The site on this glutathione transferase from Acrobeloides nanus poses a problem of mixed charge. Its helices and loops set arginines and lysines among glutamates, with few hydrophobic side chains. Water already solvates such groups well, so a binder has to repay the cost of burying them while keeping like charges apart.

The target sequence, which may be one domain of the protein: MVLAGCSEEDKETCFKEKFMPAVEKTFPVLIRYLRESESGFFFKSGVSWVDFFIANKVLSLNGFHPELFEKYNELKEHCDRVHSLPQLKNYLEKREKTPF

The starting design, an antibody Fv: VH: QVQLTESGPGLVAPSQSLSITCTVSGFSLSTFQIHWVRQPPGKGLEWLVVILGYGETYYNSALKSRLSISKDNSKSQVFLKMNSLQTDDTAMYYCARESSFGYWGQGTTLTVSS VL: DIELTQSPATLSVTPGDSVSLSCRASQSVNDYLHWYQQKSHESPRLLIKYAKYPQSGIPSRFSGSGSGTDFTLSINSVETEDFGMYFCQQSNNYPLTFGGGTKLEIK

Predicted structure:
């Protein structure tokens, strides 16, 4: 909804007025959870679906607004960690070898 | 459970090279970064180098010309090499996981002496 | 390189006393400051990460505070097993650096 509302506005203005307040509320909380879990992932037990969900969002944001992750570097590190998982690497390597 | 274990030659002559290995278990080297830290006898801790999960490295510039780090993810091993050893390289050498060093190995002693 | 200065160099106390150990950085490290305990013949043990986050298994008498350049490790009611060396370490900038340490010893 928020990003859909940006189609009629300058993307820089929509980013600053609608998206950045949500980032500033949410990202410190995610970082606190990572620091508390001690696993490198959001749960103490290790990687789970939440990690893939957040890492995909951070990957997209880093592609469009890499400057965000100078301040929120721990989320970039988490994103890199998730995308380097052997389970995901094996899937990506197999997919690259098949035309489908 | 996360474990790190260092192994090395113990005693090495001056001007020769060091090769020490950190063997890890309980996590993937493709995912977590590994640091090397040393401690001379009776002295403080000195950070040497890191290798990131995807392979990028950063070196302590004071030692960069003599250090190299590499790893074999499939063997769960990280390798530290140091050339041109001197007696003041005598220290306990540790590997540790992540930049807030939550997990340390037991350390391996290097003595550089003739 | 960011220099970390720990004070005092030595702190002599009786079990049951409460103490504070100081770590000052030569420039801001934000909250990327971590505290370690090292007993004789042992590896360092992470106590507090990111200035104030205790590691699992660390007794509640250990706490951390501060941000930027001035950081404190507090130990409420020191126990006999707490004697040893304490180091601070920053991870804000490469190279990662450690303080020179504070020795906590029995009076």
């Amino acid at each position: 909804m928020v990003l859909a509302g940006c189609s009629e506005e300058d993307k820089e203005t929509c980013f600053k007025e609608k998206f950045m307040p949500a980032v500033e509320k949410t990202f410190p909380v995610l970082i606190r959870y990572l620091r508390e879990s001690e696993s490198g992932f959001f749960f103490k037990s290790g990687v789970s679906w939440v990690d893939f969900f957040i890492a995909n969002k951070v990957l997209s944001l880093n592609g469009f607004h890499p400057e965000l992750f100078e301040k929120y570097n721990e989320l970039k590190e988490h994103c890199d960690r998730v995308h380097s998982l052997p389970q995901l690497k094996n899937y990506l390597e197999k997919r690259e070898k098949t035309p489908f | 459970q996360v474990q790190l274990t260092e192994s090395g030659p113990g005693l090495v002559a001056p001007s020769q090279s060091l090769s020490i290995t950190c063997t890890v278990s309980g996590f993937s080297l493709s995912t977590f970064q590994i640091h090397w830290v040393r401690q001379p006898p009776g002295k403080g801790l000195e950070w040497l180098v890191v290798i990131l999960g995807y392979g990028e490295t950063y070196y302590n510039s004071a030692l960069k010309s003599r250090l190299s780090i590499s790893k074999d993810n499939s063997k769960s091993q990280v390798f530290l090499k140091m050339n041109s050893l001197q007696t003041d390289d005598t220290a306990m050498y540790y590997c540790a996981r992540e930049s807030s060093f939550g997990y340390w190995g037991q350390g391996t002693t290097l003595t550089v002496s003739s | 390189d960011i220099e970390l200065t720990q004070s005092p160099a030595t702190l002599s106390v009786t079990p049951g006393d409460s103490v504070s150990l100081s770590c000052r950085a030569s420039q801001s490290v934000n909250d990327y400051l971590h505290w370690y305990q090292q007993k004789s013949h042992e590896s360092p043990r992470l106590l507090i990460k990111y200035a104030k986050y205790p590691q699992s298994g660390i007794p509640s008498r250990f706490s951390g505070s501060g941000s930027g350049t001035d950081f404190t490790l507090s130990i409420n009611s020191v126990e006999t097993e707490d004697f040893g060396m304490y180091f601070c370490q920053q991870s804000n900038n490469y190279p990662l650096t450690f303080g020179g340490g504070t020795k906590l010893e029995i009076k």

Binder residues carry the prefix H: for the heavy chain or L: for the light chain, and residues without a prefix belong to the target. Numbering runs sequentially along each chain and follows no antibody scheme. Every structure and every shift in binding described here is a computational prediction, not an experimental observation.

## Trial 1: H:T31L

H:Thr31, in CDR-H1, rests against target Arg81, and H:T31L replaces it with leucine. By the model, the variant is much less likely to bind than the starting design, which remains the working design. No reliable pose emerges. The change trades a small hydroxyl-bearing side chain for a larger hydrocarbon, but the contacts do not explain why that costs so much in this setting.

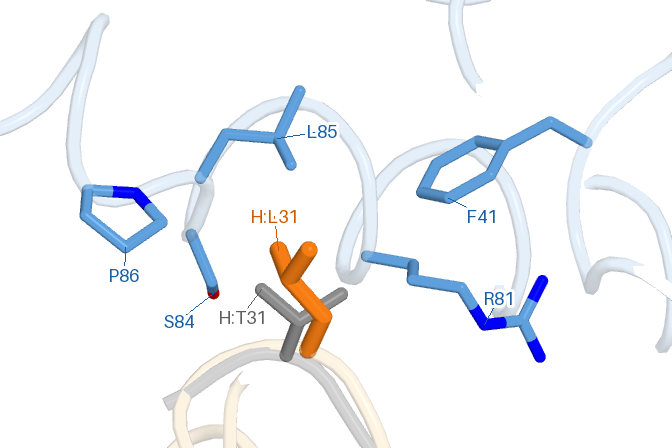
H:T31L overlaid on the earlier pose near Arg81, Ser84 and Leu85, with the old side chain in gray, the new one in orange and target residues in blue. Only one of the repeated predictions is pictured each time, with dashes for its possible hydrogen bonds; some don't hold up in repeat predictions, and the text doesn't count them.

## Trial 2: H:F32Q

The ring of H:Phe32 lies against Ser39, Gly40, Phe41 and Arg81, and H:F32Q swaps it for an amide. Binding becomes far less likely in the model, and the change is dropped. The variant cannot be placed with confidence. A flat, rigid ring probably covers this loop and the nearby arginine better than a flexible, polar glutamine can.

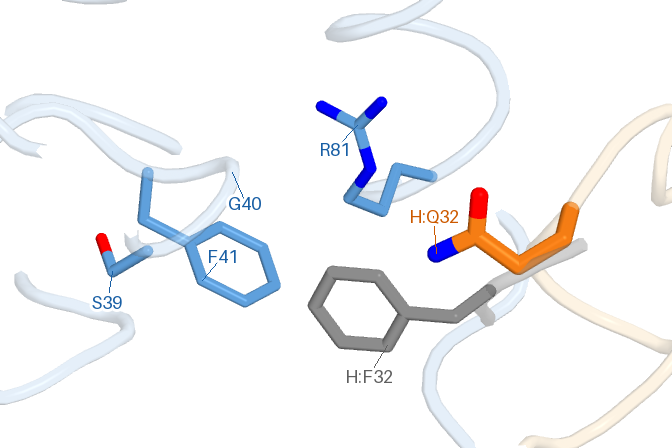
H:F32Q beside target Ser39, Gly40, Phe41 and Arg81.

## Trial 3: H:T31L and L:Y50F

H:T31L, at the threonine touching Arg81, is now paired with L:Y50F, which takes the hydroxyl off a CDR-L2 tyrosine lying against Arg35 and Glu74. The model finds the pair much less likely to bind, so neither change is kept. There is no dependable structure to inspect. Since H:T31L alone produces a large loss, this result says little about L:Y50F.

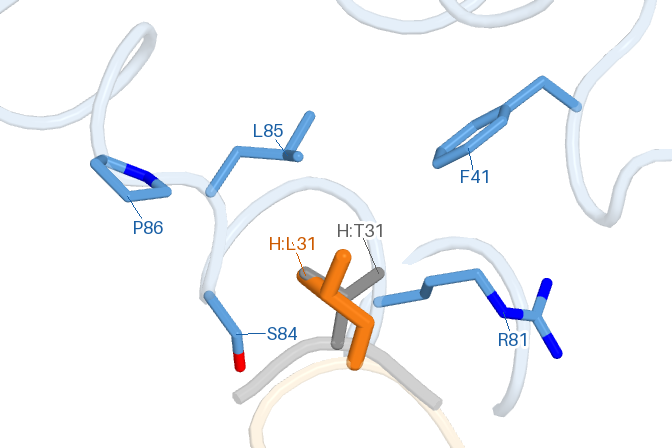
H:T31L among target Phe41, Arg81, Ser84, Leu85 and Pro86.

## Trial 4: L:S56I

L:Ser56, in CDR-L2, hydrogen-bonds to Glu38 through both its backbone and its side chain. With L:S56I, the design is far less likely to bind, by the model, and serine stays. The new contacts are uncertain, but isoleucine has no hydroxyl to offer the carboxylate, and its branched bulk may also hinder the backbone's approach.

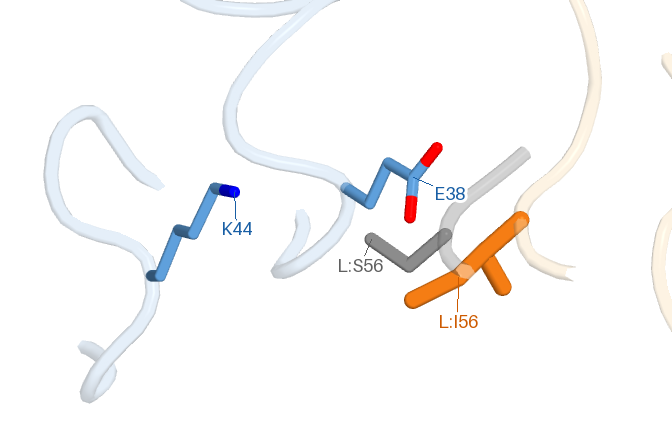
L:S56I next to target Glu38 and Lys44.

## Trial 5: L:D31N and L:Y32V

In CDR-L1, L:D31N neutralizes an aspartate that forms a salt bridge with Arg35, while L:Y32V shortens a tyrosine that leans on Glu74 and hydrogen-bonds to it. The predicted likelihood of binding falls sharply, leaving the starting design in place. The model settles on no clear pose. Losing the charge pair, the tyrosine's contacts or both could be responsible.

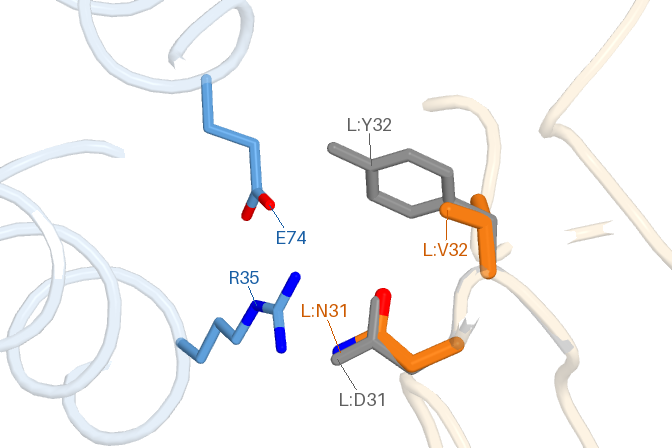
L:D31N and L:Y32V overlaid on the earlier pose, with target Arg35 and Glu74.

## Trial 6: H:T31L and H:S99R

H:T31L again replaces the threonine against Arg81, this time alongside H:S99R, at a CDR-H3 serine with no lasting target contact. This variant is more likely to bind, by the model, and becomes the working design with both changes.

H:Arg99 forms a salt bridge with Glu77. H:Leu31 nestles against Arg81, Ser84 and Leu85, and its backbone hydrogen-bonds to Arg81. Meanwhile H:Ser30 loses its hydrogen bond to the Ser84 backbone, and H:Phe32 loses touch with Phe41. The only difference from trial 1 is the arginine, which likely helps by reaching a carboxylate too distant for serine. Whether leucine adds anything once arginine is present remains open.

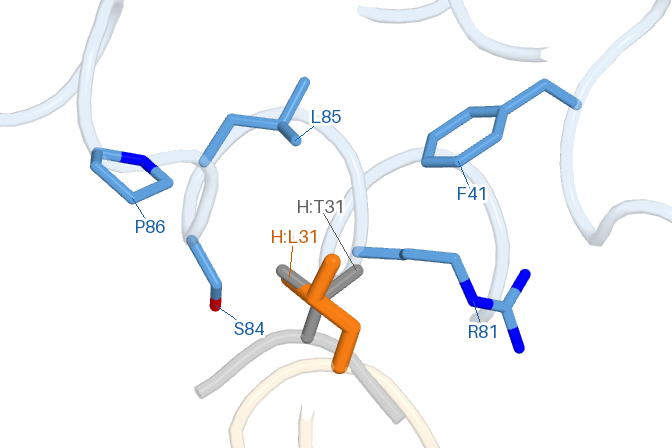
H:T31L with target Phe41, Arg81, Ser84, Leu85 and Pro86.

## Trial 7: H:L31R and H:F32L

H:L31R puts a positive charge where leucine meets Arg81, Ser84 and Leu85, and H:F32L removes the ring that covers Gly40 and Arg81. Compared with the new working design, the variant is predicted to be much less likely to bind and is set aside. Its placement is unresolved. Repulsion from Arg81 and poorer packing without the ring are both plausible causes.

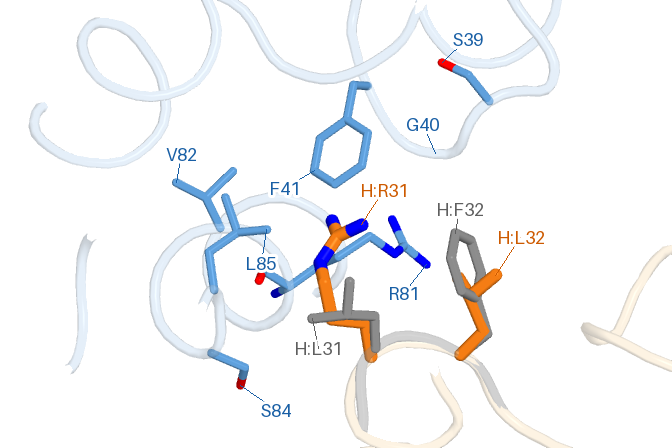
H:L31R and H:F32L overlaid on the earlier pose, near target Gly40, Arg81, Ser84 and Leu85.

## Trial 8: L:D31W and L:Y50N

L:Asp31 pairs with Arg35, and L:Tyr50 sits against Arg35 and Glu74. Together, L:D31W and L:Y50N make binding far less likely in the model, and the working design stands. No trustworthy pose results. Arg35 would lose a countercharge and a neighbouring ring at once, and a tryptophan at position L:31 apparently cannot make up for that.

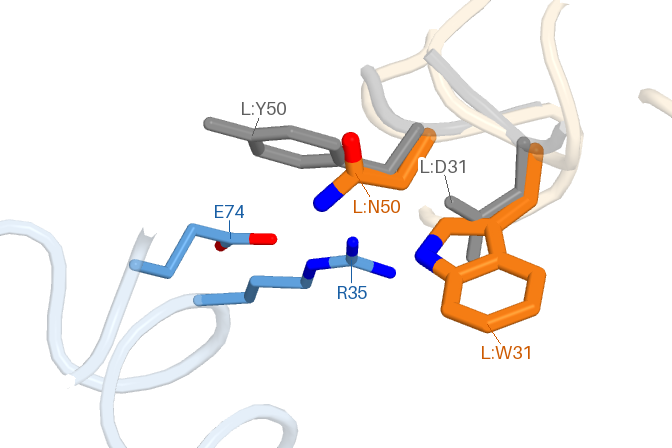
L:D31W and L:Y50N overlaid on the earlier pose, with target Arg35 and Glu74.

## Trial 9: H:E98T and L:Y50Q

H:E98T removes a CDR-H3 glutamate that bridges to Arg81 but also sits near the like charge of Glu77. L:Y50Q replaces the ring against Arg35 and Glu74. The model rates this combination much less likely to bind, and it is discarded. With no firm structure, the inference is only that any relief of repulsion is outweighed by losing the salt bridge, the ring or both.

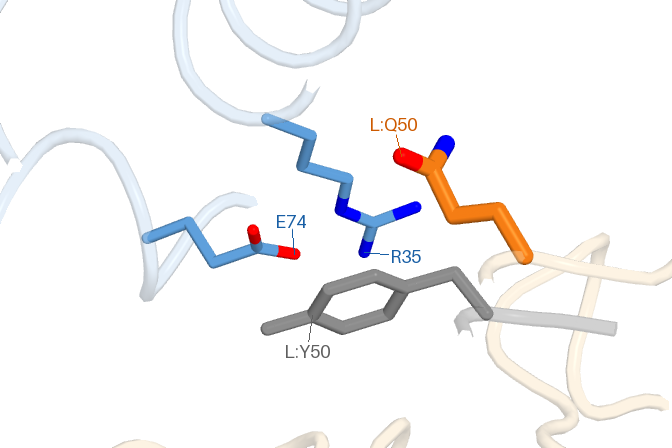
L:Y50Q beside target Arg35 and Glu74.

## Trial 10: H:Y54D and H:R99S

H:Tyr54, in CDR-H2, touches Asp80 and Ser84, hydrogen-bonding to the serine and to the aspartate's backbone. H:Y54D makes it acidic, and H:R99S takes away the arginine paired with Glu77. Modelled binding is far less likely, so both changes are rejected. The complex is poorly defined. The loss fits trial 1, which also has H:Leu31 without H:Arg99, though a new carboxylate near Asp80 may add repulsion.

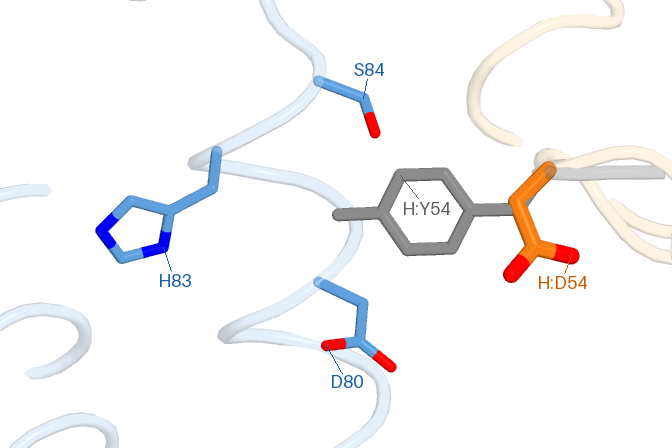
H:Y54D overlaid on the earlier pose, with target Asp80, His83 and Ser84.

## Trial 11: H:L31T and L:D31S

H:L31T restores threonine where leucine contacts Arg81, Ser84 and Leu85, and L:D31S removes the charge facing Arg35. The result is much less likely to bind, by the model, and is not carried forward. No convincing pose is available. The missing salt bridge is a reasonable suspect, but its effect cannot be separated from that of losing the leucine.

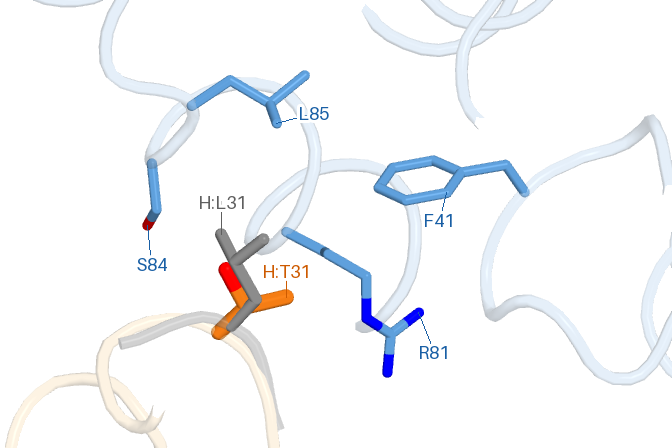
H:L31T overlaid on the earlier pose, with target Phe41, Arg81, Ser84 and Leu85.

## Trial 12: L:D31Q and L:S56Y

L:D31Q substitutes a neutral amide for the aspartate paired with Arg35, and L:S56Y puts a large ring where serine hydrogen-bonds to Glu38. The computed chance of binding drops steeply, and the working design is unchanged. The new contacts cannot be read reliably. Glutamine cannot supply an ion pair, and tyrosine may hold its hydroxyl too far out to stand in for serine.

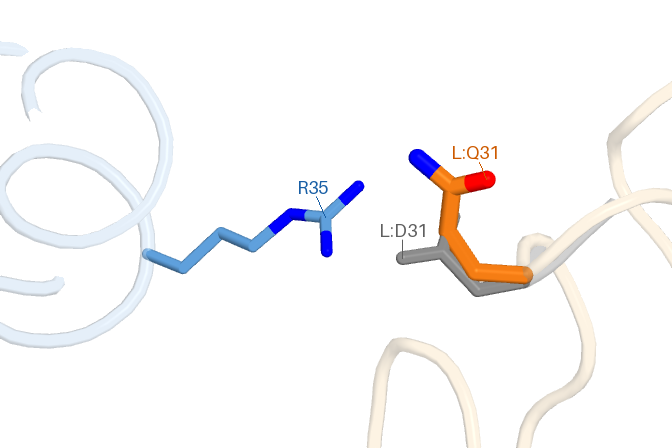
L:D31Q overlaid on the earlier pose, next to target Arg35.

## Trial 13: L:Y50V and L:S56G

Both changes shrink CDR-L2 residues: L:Y50V at the ring against Arg35 and Glu74, and L:S56G at the serine bonded to Glu38. According to the model, this design is far less likely to bind, and it is dropped. It has no well-determined pose. Valine may cover too little surface, while glycine may loosen the loop as well as giving up a hydroxyl.

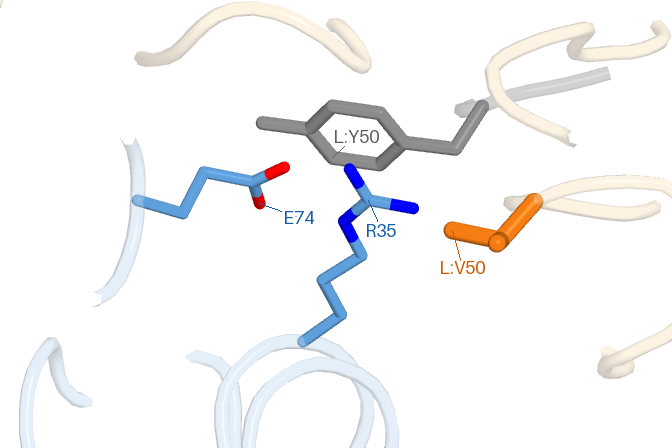
L:Y50V with target Arg35 and Glu74.

## Trial 14: L:Y50A

L:Y50A alone cuts the tyrosine against Arg35 and Glu74 back to a methyl group. That leaves the binder much less likely to bind in the model, so alanine is not kept. Although the bound arrangement is uncertain, the loss can be assigned to this position. The large side chain probably supplies packing that a methyl cannot.

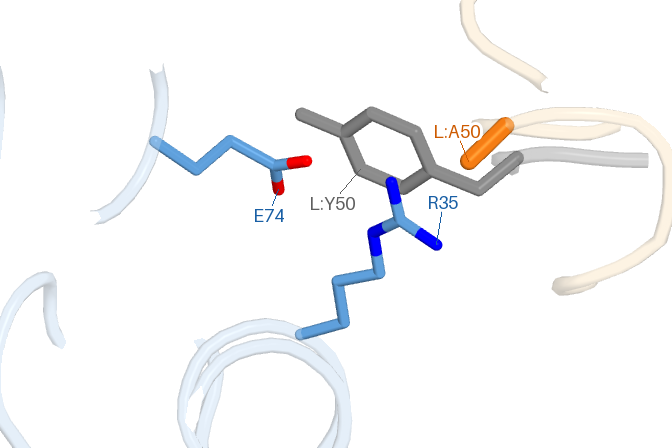
L:Y50A near target Arg35 and Glu74.

## Trial 15: L:Y50F

L:Y50F removes only the hydroxyl from the same tyrosine, whose neighbours are Arg35 and Glu74. By the model, binding is more likely, and L:Phe50 joins H:Leu31 and H:Arg99 in the working design.

Phenylalanine keeps the contacts with Arg35 and Glu74. Set beside the alanine result, this suggests that the ring is the useful part. The hydroxyl makes no hydrogen bond to the target and may have been costly to bury, though the contacts do not establish that. The same change is part of the large loss in trial 3, which shows how a partner change and a different background can hide a favorable substitution.

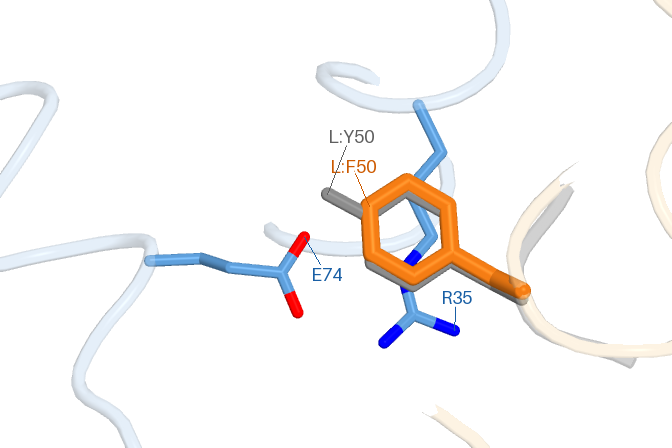
L:Y50F beside target Arg35 and Glu74.

## Trial 16: L:Y53L

L:Tyr53, also in CDR-L2, lies across Arg32, Arg35 and Glu36 on a target helix, and L:Y53L makes it aliphatic. The variant is less likely to bind, by the model, and tyrosine is retained. Leucine still reaches Arg35 and Glu36 but misses Arg32, while H:Phe32 gains a contact with Ser39. The longer, flatter tyrosine seems better suited to spanning this helical face.

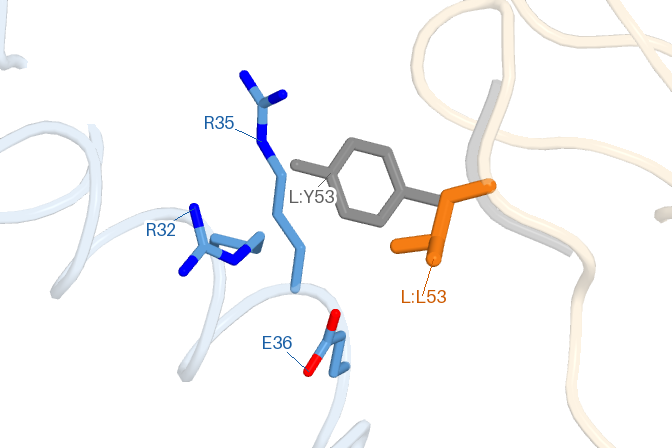
L:Y53L with target Arg32, Arg35 and Glu36.

## Trial 17: H:L52K and H:Y54N

In CDR-H2, H:L52K alters a leucine with no persistent target contact. H:Y54N replaces the tyrosine that touches Asp80 and hydrogen-bonds to its backbone and to Ser84. The model judges the pair more likely to bind, and both changes enter the working design.

Neither new residue holds a steady contact with the target, so direct interactions do not explain the gain. Elsewhere, H:Glu98 no longer sits close to Glu77, which may ease repulsion. The lysine might also offer long-range attraction to the target's acidic residues, but neither change can be credited alone.

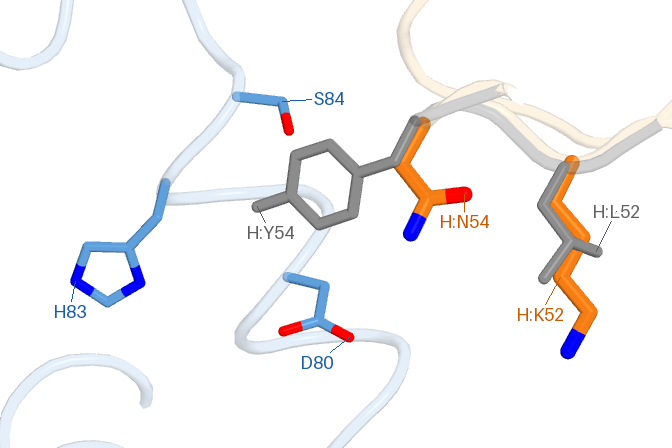
H:L52K and H:Y54N with target Asp80, His83 and Ser84.

## Trial 18: L:D31F and L:K49V

L:D31F replaces the aspartate paired with Arg35. L:K49V removes a framework lysine that lies against Glu38, forms a salt bridge with it and hydrogen-bonds to the Arg35 backbone. Binding is predicted to be far less likely, and the working design stays as it is. No credible pose is found. Hydrophobic replacements probably leave the charges of Arg35 and Glu38 without partners, though the share of each change is unknown.

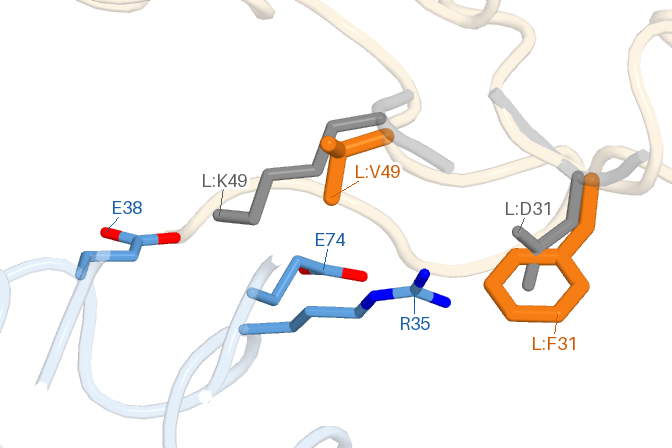
L:D31F and L:K49V overlaid on the earlier pose, with target Arg35, Glu38 and Glu74.

## The final design

The best design overall is the one from trial 17, carrying H:T31L, H:L52K, H:Y54N, H:S99R and L:Y50F. By the model, it is far more likely to bind than the starting design, and its interface is predicted with confidence.

Its sequence: VH: QVQLTESGPGLVAPSQSLSITCTVSGFSLSLFQIHWVRQPPGKGLEWLVVIKGNGETYYNSALKSRLSISKDNSKSQVFLKMNSLQTDDTAMYYCARERSFGYWGQGTTLTVSS VL: DIELTQSPATLSVTPGDSVSLSCRASQSVNDYLHWYQQKSHESPRLLIKFAKYPQSGIPSRFSGSGSGTDFTLSINSVETEDFGMYFCQQSNNYPLTFGGGTKLEIK

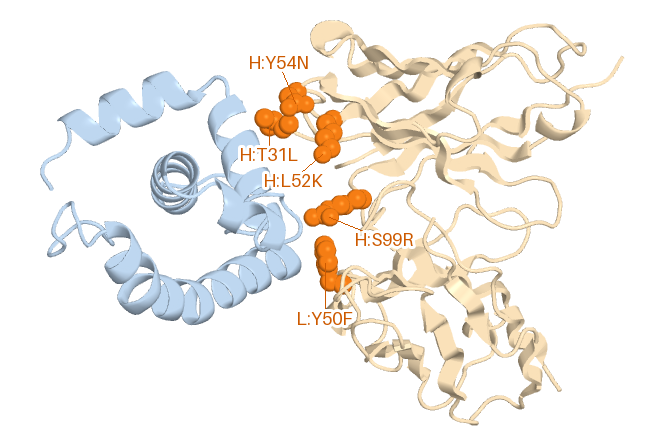
The whole final complex, with the target in pale blue, the binder in pale orange and the side chains that differ from the start as orange spheres.

## What this target wants

The predictions favor a binder that meets the site's charges with opposite ones: H:Arg99 at Glu77, H:Glu98 at Arg81, L:Asp31 at Arg35 and L:Lys49 at Glu38. The evidence is most direct for H:Arg99. Every variant lacking one of the others is much less likely to bind in the model, but each also carries a second change.

Among these ion pairs, the predictions favor aromatic rings: H:Phe32 against Gly40 and Arg81, L:Phe50 against Arg35 and Glu74, and L:Tyr53 across Arg32, Arg35 and Glu36. Phenylalanine is preferred to tyrosine at L:50, whereas L:Tyr32, never changed alone, both touches and hydrogen-bonds to Asn73 and Glu74. Serine suits L:56, where the final design keeps a backbone hydrogen bond to Glu38. Leucine at H:31 fits against Arg81, Ser84 and Leu85, but appears in favored designs only together with H:Arg99. Direct contact from H:54 seems dispensable, at least with asparagine there and lysine at H:52.

The predictions argue against trading the rings at H:32, L:50 and L:53 for smaller or polar side chains, putting a bulky hydrophobic residue at L:56, or leaving the target's interface charges unpaired.